User: The target is a phasin domain-containing protein from Alcaligenaceae.

Target sequence: MDLIAKQLQRAALATIDRSSSEIRRGVSALESVASVAYHEKWGDNVCWVTDRLKGQARDGVESLELAGAVPNQTQQANAKLSELMDACSVVKDSAVIGSPATQVTLVAKNLAPVKTACLELSDGLASFAHQMRATAADKDRAAHRATPSERPKFEPGTRGL

Starting binder: MSSAEKLLELQESIADVNEEERRDKVEKFFSPFGEKGEHFANLFLKMSNSTRKKVLQEALKDQ

Predicted starting complex, target first:
């Protein structure tokens, strides 16, 4: 069991890092498709790219517990994911309601909340993955030291983690 | 067969089944590992099919 858990933890961490970078690429892709001149597939393209972005964000957040995230980390990430999902819904609604001019104007306006939520979630996921890797590295170093009885450096309650 | 390959096979068998059958298969798969197995079964079940596939495919690359 311990070997499987470590393998899955490493894979989950890699998935979180990919999610963090793919969220940023997804925002850029969304800005790109929203900035071209209106055409027959314009709204469908906005919706498609928005849905892909949501999936990339979900992959990272859903991998957190398997990677070793504590409840506070998963709660923060889920709250930000919910904000992202709500902002994405507004963009998708904007892309299909009203005249072409109204759709283009509203999507352009409503991209800002999506970008903010994406950048915050991307940074949070990268930060949590970094912290979880640092914790794993500290455990490996502790496991390779001589005897645990010769490591009384930590004061109780001051681990700083 | 590696652990990651066995888990991916499990994921393929549960992708299109109802929630009850999915839970039964996942819990049965992890039952030999006792309390730790129950913990991972719960984590596994909380994830979506898509995310499980991505994590398991990533795990195969590490072998």
């Amino acid at each position: 069991m311990d070997l499987i858990a470590k393998q899955l933890q490493r894979a989950a961490l890699a998935t979180i890092d990919r999610s963090s970078s793919e969220i940023r690429r997804g925002v850029s892709a969304l800005e790109s498709v929203a900035s071209v001149a209106y055409h027959e597939k314009w709204g469908d393209n906005v919706c498609w790219v928005t849905d892909r972005l949501k999936g990339q964000a979900r992959d990272g957040v859903e991998s957190l517990e398997l990677a070793g995230a504590v409840p506070n980390q998963t709660q923060q990430a889920n709250a930000k994911l919910s904000e992202l999902m709500d902002a994405c819904s507004v963009v998708k609604d904007s892309a299909v309601i009203g005249s072409p001019a109204t759709q283009v104007t509203l999507v352009a306006k409503n991209l800002a909340p999506v970008k903010t939520a994406c950048l915050e979630l991307s940074d949070g996921l990268a930060s949590f993955a970094h912290q979880m890797r640092a914790t794993a590295a500290d455990k490996d170093r502790a496991a390779h030291r001589a005897t645990p009885s010769e490591r009384p450096k930590f004061e109780p309650g001051t681990r700083g983690l | 067969m590696s652990s990651a390959e066995k888990l991916l096979e499990l994921q393929e068998s549960i992708a299109d089944v109802n929630e009850e059958e999915r839970r039964d298969k996942v819990e049965k798969f992890f039952s030999p590992f006792g309390e730790k197995g129950e913990h991972f079964a719960n984590l596994f079940l909380k994830m979506s099919n898509s995310t499980r596939k991505k994590v398991l495919q990533e795990a195969l690359k590490d072998q």

All structures and binding changes here are computed predictions, not laboratory measurements.

What happens when the binder takes Leu43Tyr, Lys46Leu and Glu58Asn?

Advisor: Predicted binding is far weaker than for the starting design, which remains the baseline. Originally, Leu43 rests against target Glu65 and Leu66, while Lys46 and Glu58 form salt bridges with target Glu65 and Arg18. The variant cannot be placed reliably. Lost charge pairs or a bulky tyrosine could be responsible.

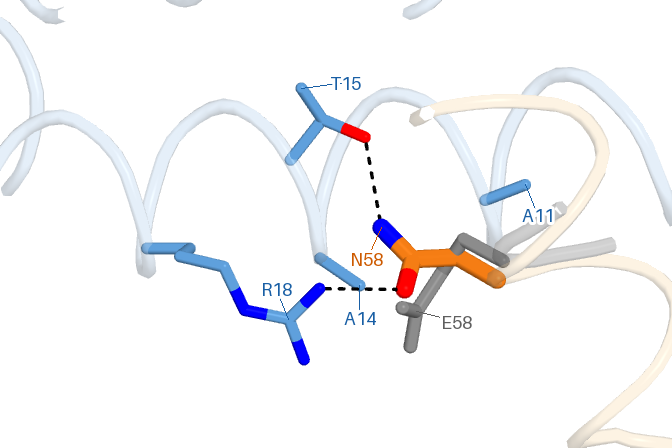
Glu58Asn beside target Ala11, Ala14 and Arg18, with the old side chain gray, the new one orange and target residues blue. Only one of the repeated predictions is pictured each time, with dashes for its possible hydrogen bonds; the text counts only contacts that most of the models share.

User: What about Thr51Glu in helix 4?

Advisor: This variant is far inferior by the score. Thr51 hydrogen-bonds to target Asp59 and Glu62, and with glutamate no convincing complex emerges. Those two acids probably repel the added negative charge.

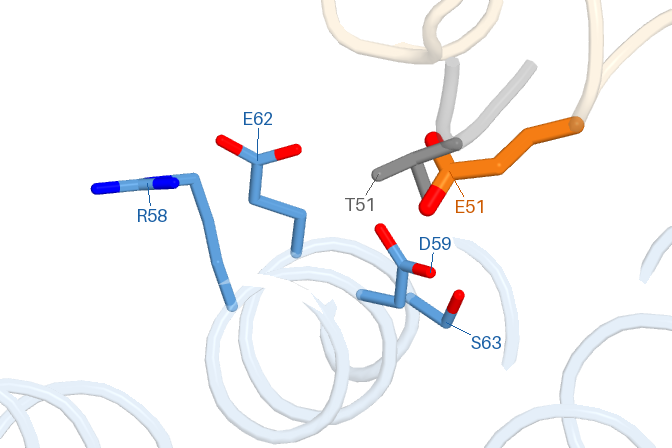
Thr51Glu beside target Asp59 and Glu62.

User: And Glu58Gln, further along that helix?

Advisor: It is predicted to boost binding and joins the baseline. Glutamine still lies against target Ala11 and Ala14, while a hydrogen bond replaces the salt bridge to target Arg18. Binder Ala59 loses its hold on target Gln7, and binder Lys61 no longer sits near Arg18. Separating those positive charges may help, though the contacts leave the cause uncertain.

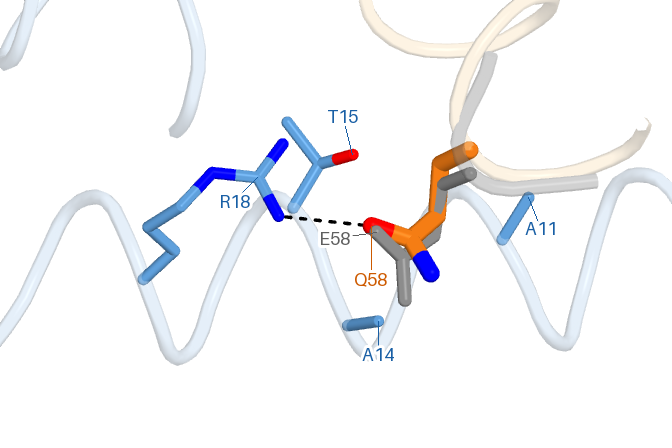
Glu58Gln with target Ala11, Ala14 and Arg18.

User: How do Phe33Met, Lys36Glu and Val55Ile fare together?

Advisor: The modelled interaction gets weaker. Ile55 gains contact with target Ser63 and Leu66, but loop residue 33 lets go of target Met1 and Ile4, and residue 36 loses its salt bridge to target Asp2. Binder Phe30 and Phe40 also leave Met1. The lost packing may outweigh the gain, but no single mutation can be blamed.

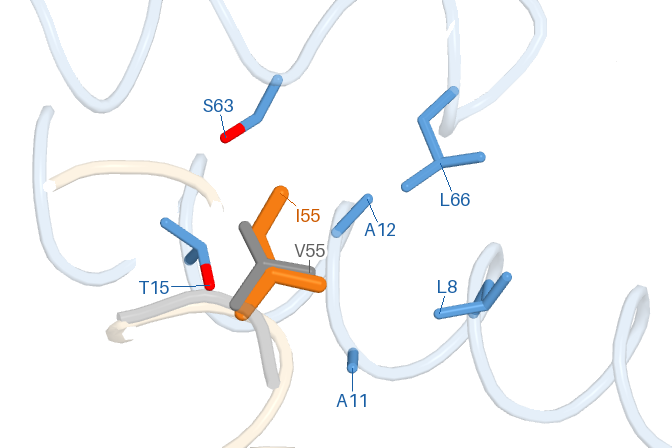
Val55Ile among target Ala11, Thr15, Ser63 and Leu66.

User: What does Met47Val do in the loop after helix 3?

Advisor: The variant is expected to be a weaker binder. Valine still touches target Leu66, but binder Phe40 and Leu43 lose that residue as binder Val55 gains it. A shorter, branched side chain may rearrange this hydrophobic cluster unfavorably.

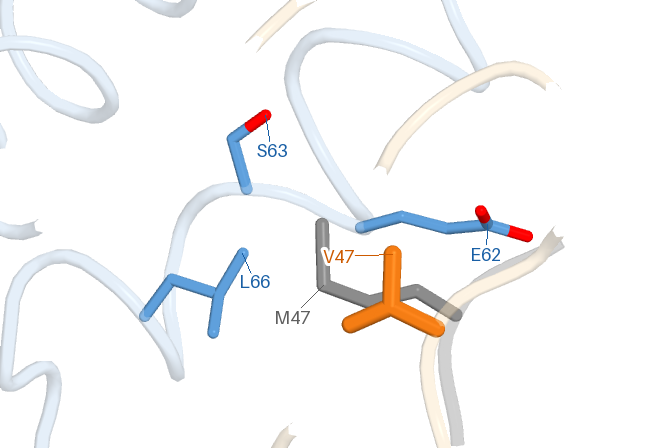
Met47Val near target Glu62, Ser63 and Leu66.

User: What about Leu43Arg, Val55Ser and Asp62Thr?

Advisor: They are predicted to diminish binding sharply, leaving no dependable bound structure. In the baseline, Leu43 covers target Glu65 and Leu66, Val55 meets target Ala11 and Thr15, and Asp62 only grazes the target. Making two hydrophobic contact residues polar is a plausible cause, though the effects are not separated.

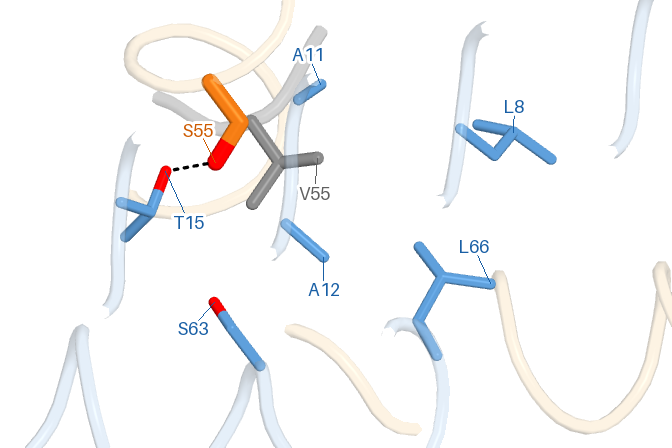
Val55Ser among target Ala11, Thr15 and Leu66.

User: And Lys36Glu alone, in helix 3?

Advisor: Predicted binding is about the same, so the baseline keeps lysine. Glutamate trades the salt bridge with target Asp2 for a nearby like charge and contact with target Met1. That bridge appears dispensable, suggesting that the earlier triple's decline involves Phe33Met or Val55Ile.

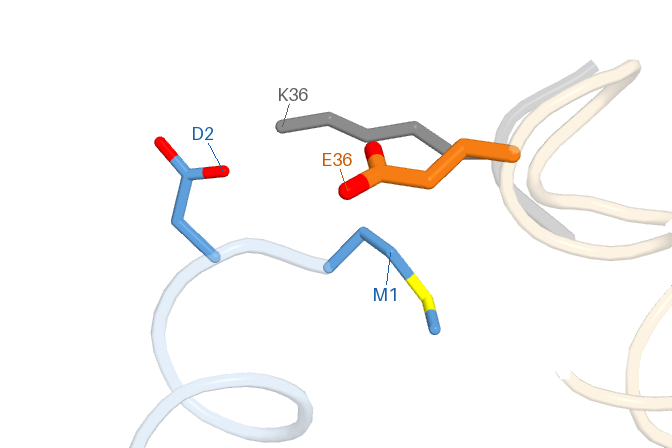
Lys36Glu beside target Met1 and Asp2.

User: How does Met47Lys fare?

Advisor: It is far inferior by the score. Methionine lies against target Leu66, whereas the lysine variant finds no reliable placement. Together with the valine result, this suggests that the site favors a side chain both long and nonpolar.

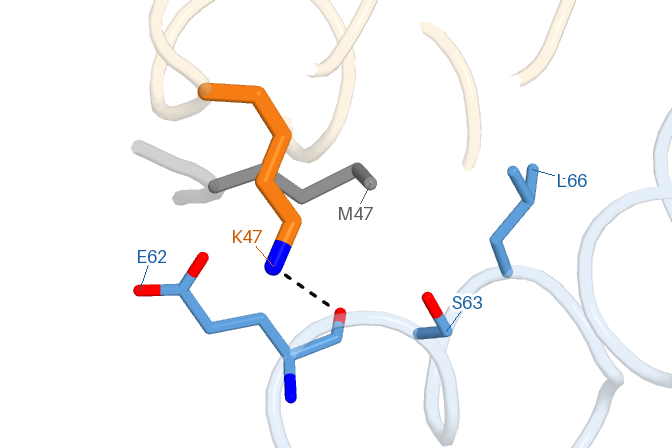
Met47Lys near target Glu62, Ser63 and Leu66.

User: What about Leu7Lys in helix 1?

Advisor: The modelled interaction gets much weaker. Leucine contacts target Leu8, but lysine instead hydrogen-bonds to target Gln7. Binder Ser3 also shifts from target Ile4 to Gln7. The new polar contacts apparently cannot replace the leucine pair's hydrophobic packing.

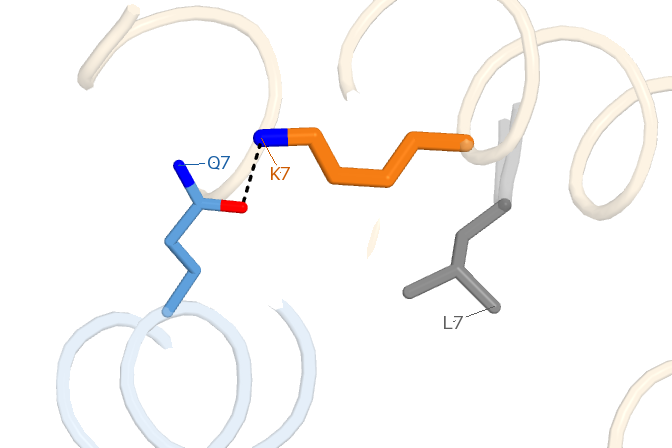
Leu7Lys beside target Gln7, with the old binder laid onto the new pose.

User: What happens with Ser3Asn, Lys36Glu and Glu38Ala?

Advisor: Predicted binding is stronger, and all three enter the baseline. Asn3 in helix 1 keeps serine's contact with target Ile4 and adds a hydrogen bond to target Gln7. Glu36 again swaps its salt bridge for contact with target Met1, while residue 38 has no consistent target contact before or after. The new hydrogen bond may contribute, but this variant does not isolate it.

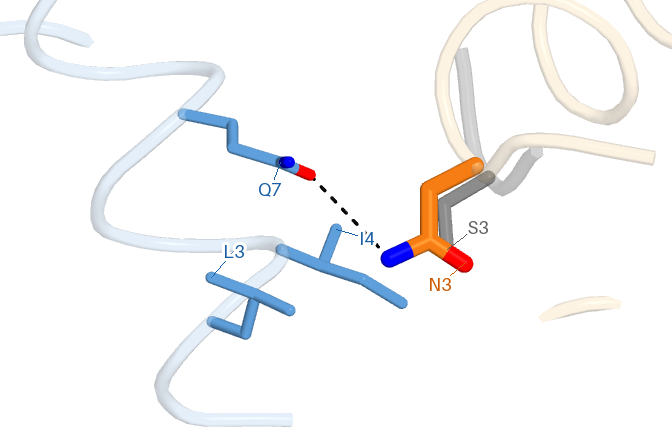
Ser3Asn with target Leu3, Ile4 and Gln7.

User: And Glu36Arg from there?

Advisor: The modelled interaction is essentially unchanged, so Glu36 stays. Arginine keeps contact with target Met1 and restores the salt bridge to target Asp2, again suggesting that charge matters little here.

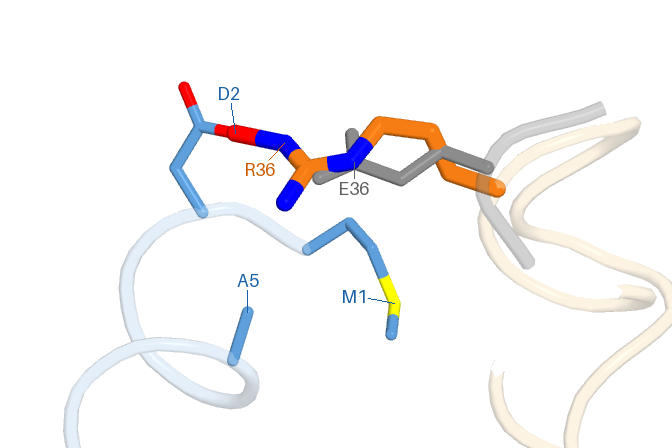
Glu36Arg beside target Met1, Asp2 and Ala5.

User: What do Leu7Asn, Gly37Phe and Lys46Asn do?

Advisor: This variant is expected to be a much weaker binder, and its position on the target is unresolved. It removes the leucine that meets target Leu8 and the lysine paired with target Glu65, and adds a large ring where glycine just brushes target Met1. Any of these could contribute.

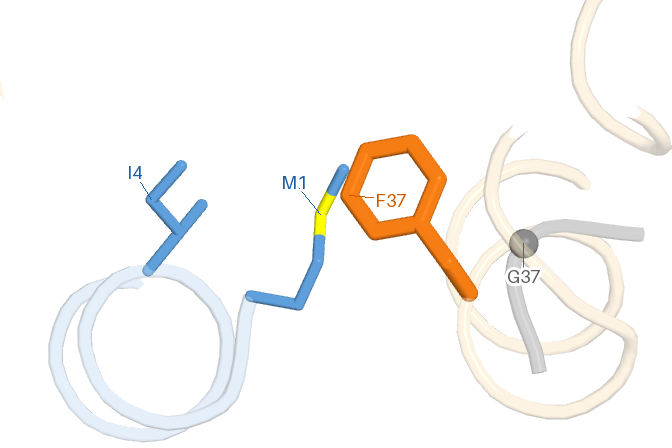
Gly37Phe near target Met1 and Ile4.

User: How about Glu36Asp, Phe40Trp and Thr51Arg?

Advisor: Predicted binding is far weaker, with no trustworthy complex. In the baseline, Glu36 touches target Met1, Phe40 fits among target Met1, Ala5 and Leu66, and Thr51 bonds to target Asp59 and Glu62. Tryptophan or arginine may be too large, even though arginine's charge complements the acids, but their effects are entangled.

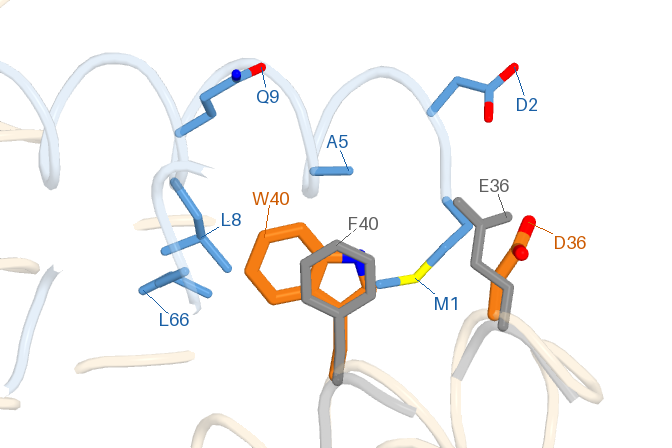
Phe40Trp and Glu36Asp near target Met1, Asp2, Ala5 and Leu66, with the variant laid onto the earlier design's pose.

User: And Phe33Val, Lys54Arg and Val55Met?

Advisor: The variant is about level by the score, so the baseline stands. Val33 gives up target Met1 and Ile4, Arg54 preserves the salt bridge to target Asp59, and Met55 keeps target Ala11 while exchanging Thr15 for Ala12 and Leu66. Binder Asn3 also loses its hydrogen bond. Gains and losses may cancel.

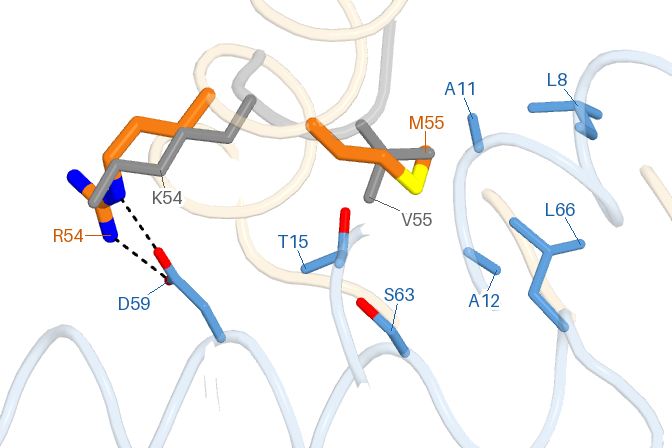
Val55Met and Lys54Arg with target Ala11, Ala12, Asp59 and Leu66.

User: What does Ala59Glu do in helix 4?

Advisor: It is predicted to diminish binding greatly. Alanine only skims target Gln7 and Ala11, while glutamate lies against Gln7. That contact does not explain the drop, though a larger, charged group may be hard to accommodate so near the target helix.

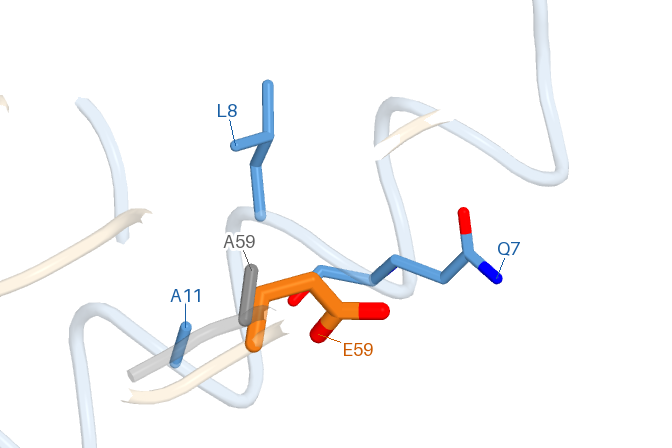
Ala59Glu beside target Gln7, Leu8 and Ala11.

User: What about Ser48Asn, Gln58His and Asp62Asn?

Advisor: The modelled interaction gets far weaker. Asn48 retains the loop's hydrogen bonds to target Glu62, but His58 loses target Ala14 and Arg18, and Asn62 loosens its contact with target Arg10. Binder Asn3 also stops bonding to target Gln7. The losses along this target helix may add up, with no one mutation identifiable as the cause.

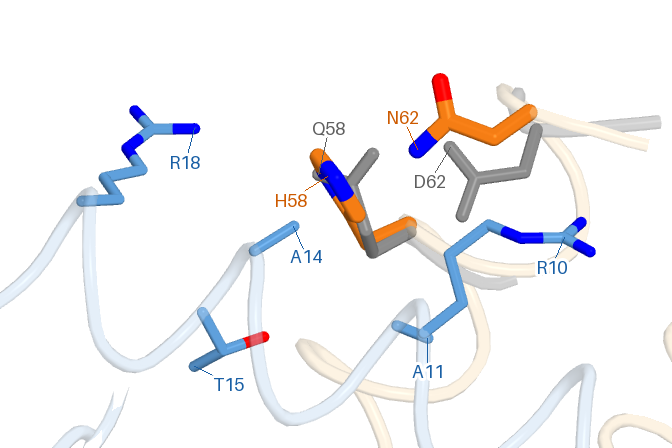
Gln58His and Asp62Asn with target Arg10, Ala11, Ala14 and Arg18.

User: How do Phe33Leu, Glu36Leu and Ser48Ala fare?

Advisor: The combination is far inferior by the score. Both leucines keep contact with target Met1, although residue 33 loses target Ile4. Ala48 retains the backbone hydrogen bond to target Glu62 but cannot make serine's side-chain bond. Since positions 33 and 36 tolerate some other changes, the missing hydroxyl is a likely but unproven cause.

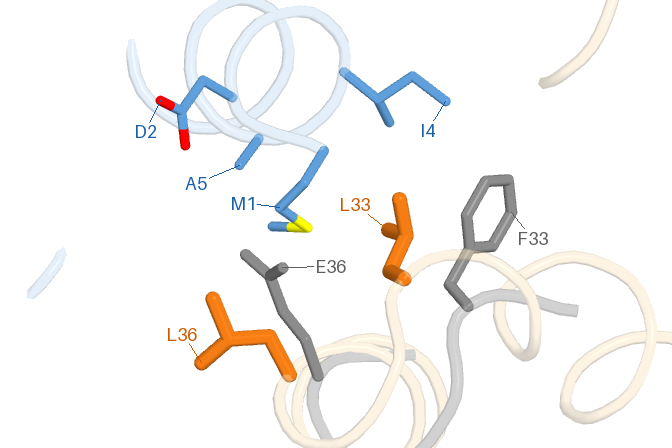
Phe33Leu and Glu36Leu near target Met1, Asp2 and Ile4.

User: And Lys54Asn in helix 4?

Advisor: Predicted binding hardly changes, and lysine stays in the baseline. A hydrogen bond to target Asp59 replaces the salt bridge, so a neutral polar partner seems sufficient.

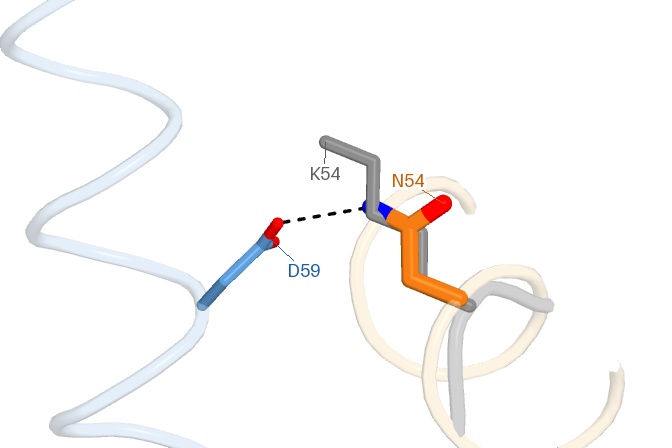
Lys54Asn beside target Asp59.

User: What happens with Val55Gln?

Advisor: The variant is expected to be a far weaker binder. Valine nestles against target Ala11 and Thr15, and glutamine leaves no credible bound arrangement. Burying a polar amide in this largely nonpolar patch is probably costly, consistent with the earlier variant containing Val55Ser.

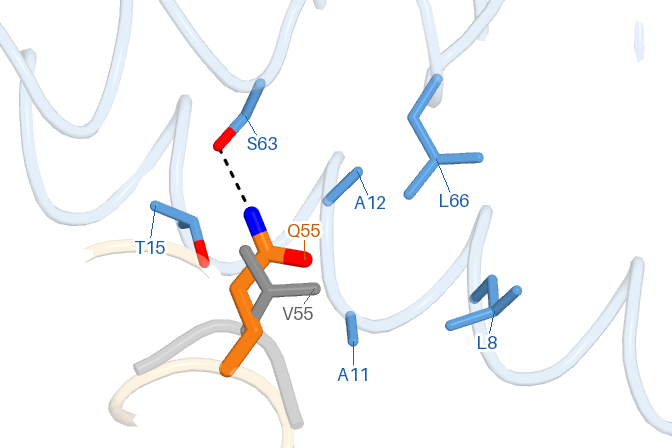
Val55Gln among target Leu8, Ala11, Thr15 and Leu66.

User: Which design is best overall?

Advisor: The baseline carrying Ser3Asn, Lys36Glu, Glu38Ala and Glu58Gln, whose predicted binding is stronger than the starting design's.

Final binder: MSNAEKLLELQESIADVNEEERRDKVEKFFSPFGEEGAHFANLFLKMSNSTRKKVLQQALKDQ

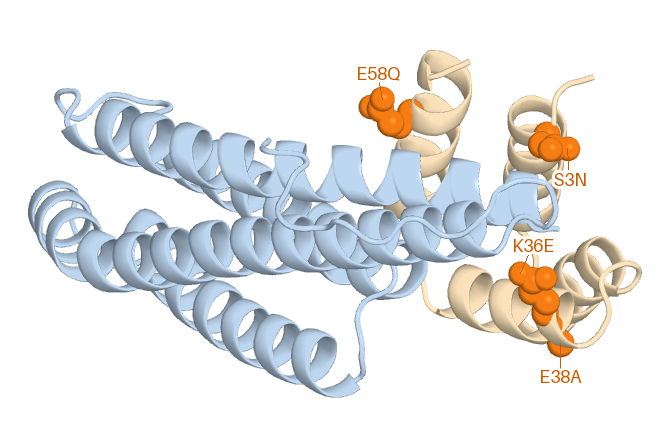
The final complex, with the target pale blue, the binder pale orange and side chains that differ from the start as orange spheres.

User: What does this target want from a binder?

Advisor: The predictions favor nonpolar side chains over the target's hydrophobic surface: binder Leu7 on target Leu8, binder Phe40, Leu43 and Met47 around target Leu66, and binder Val55 against target Ala11 and Thr15. Single mutations support this at positions 7, 47 and 55, while the evidence for 40 and 43 comes from combinations.

Alongside that surface, they favor the binder's small hydroxyl residues, Ser48 and Thr51, at the acidic patch formed by target Asp59 and Glu62. Glutamine at binder position 58 suits target Arg18, and asparagine at 3 may help through target Gln7. Salt bridges from binder positions 36 and 54 appear optional.

On the binder, the predictions argue against lysine at 7 or 47, shortening Met47 to valine, polar residues at 55, and glutamate in place of the small side chains at 51 or 59.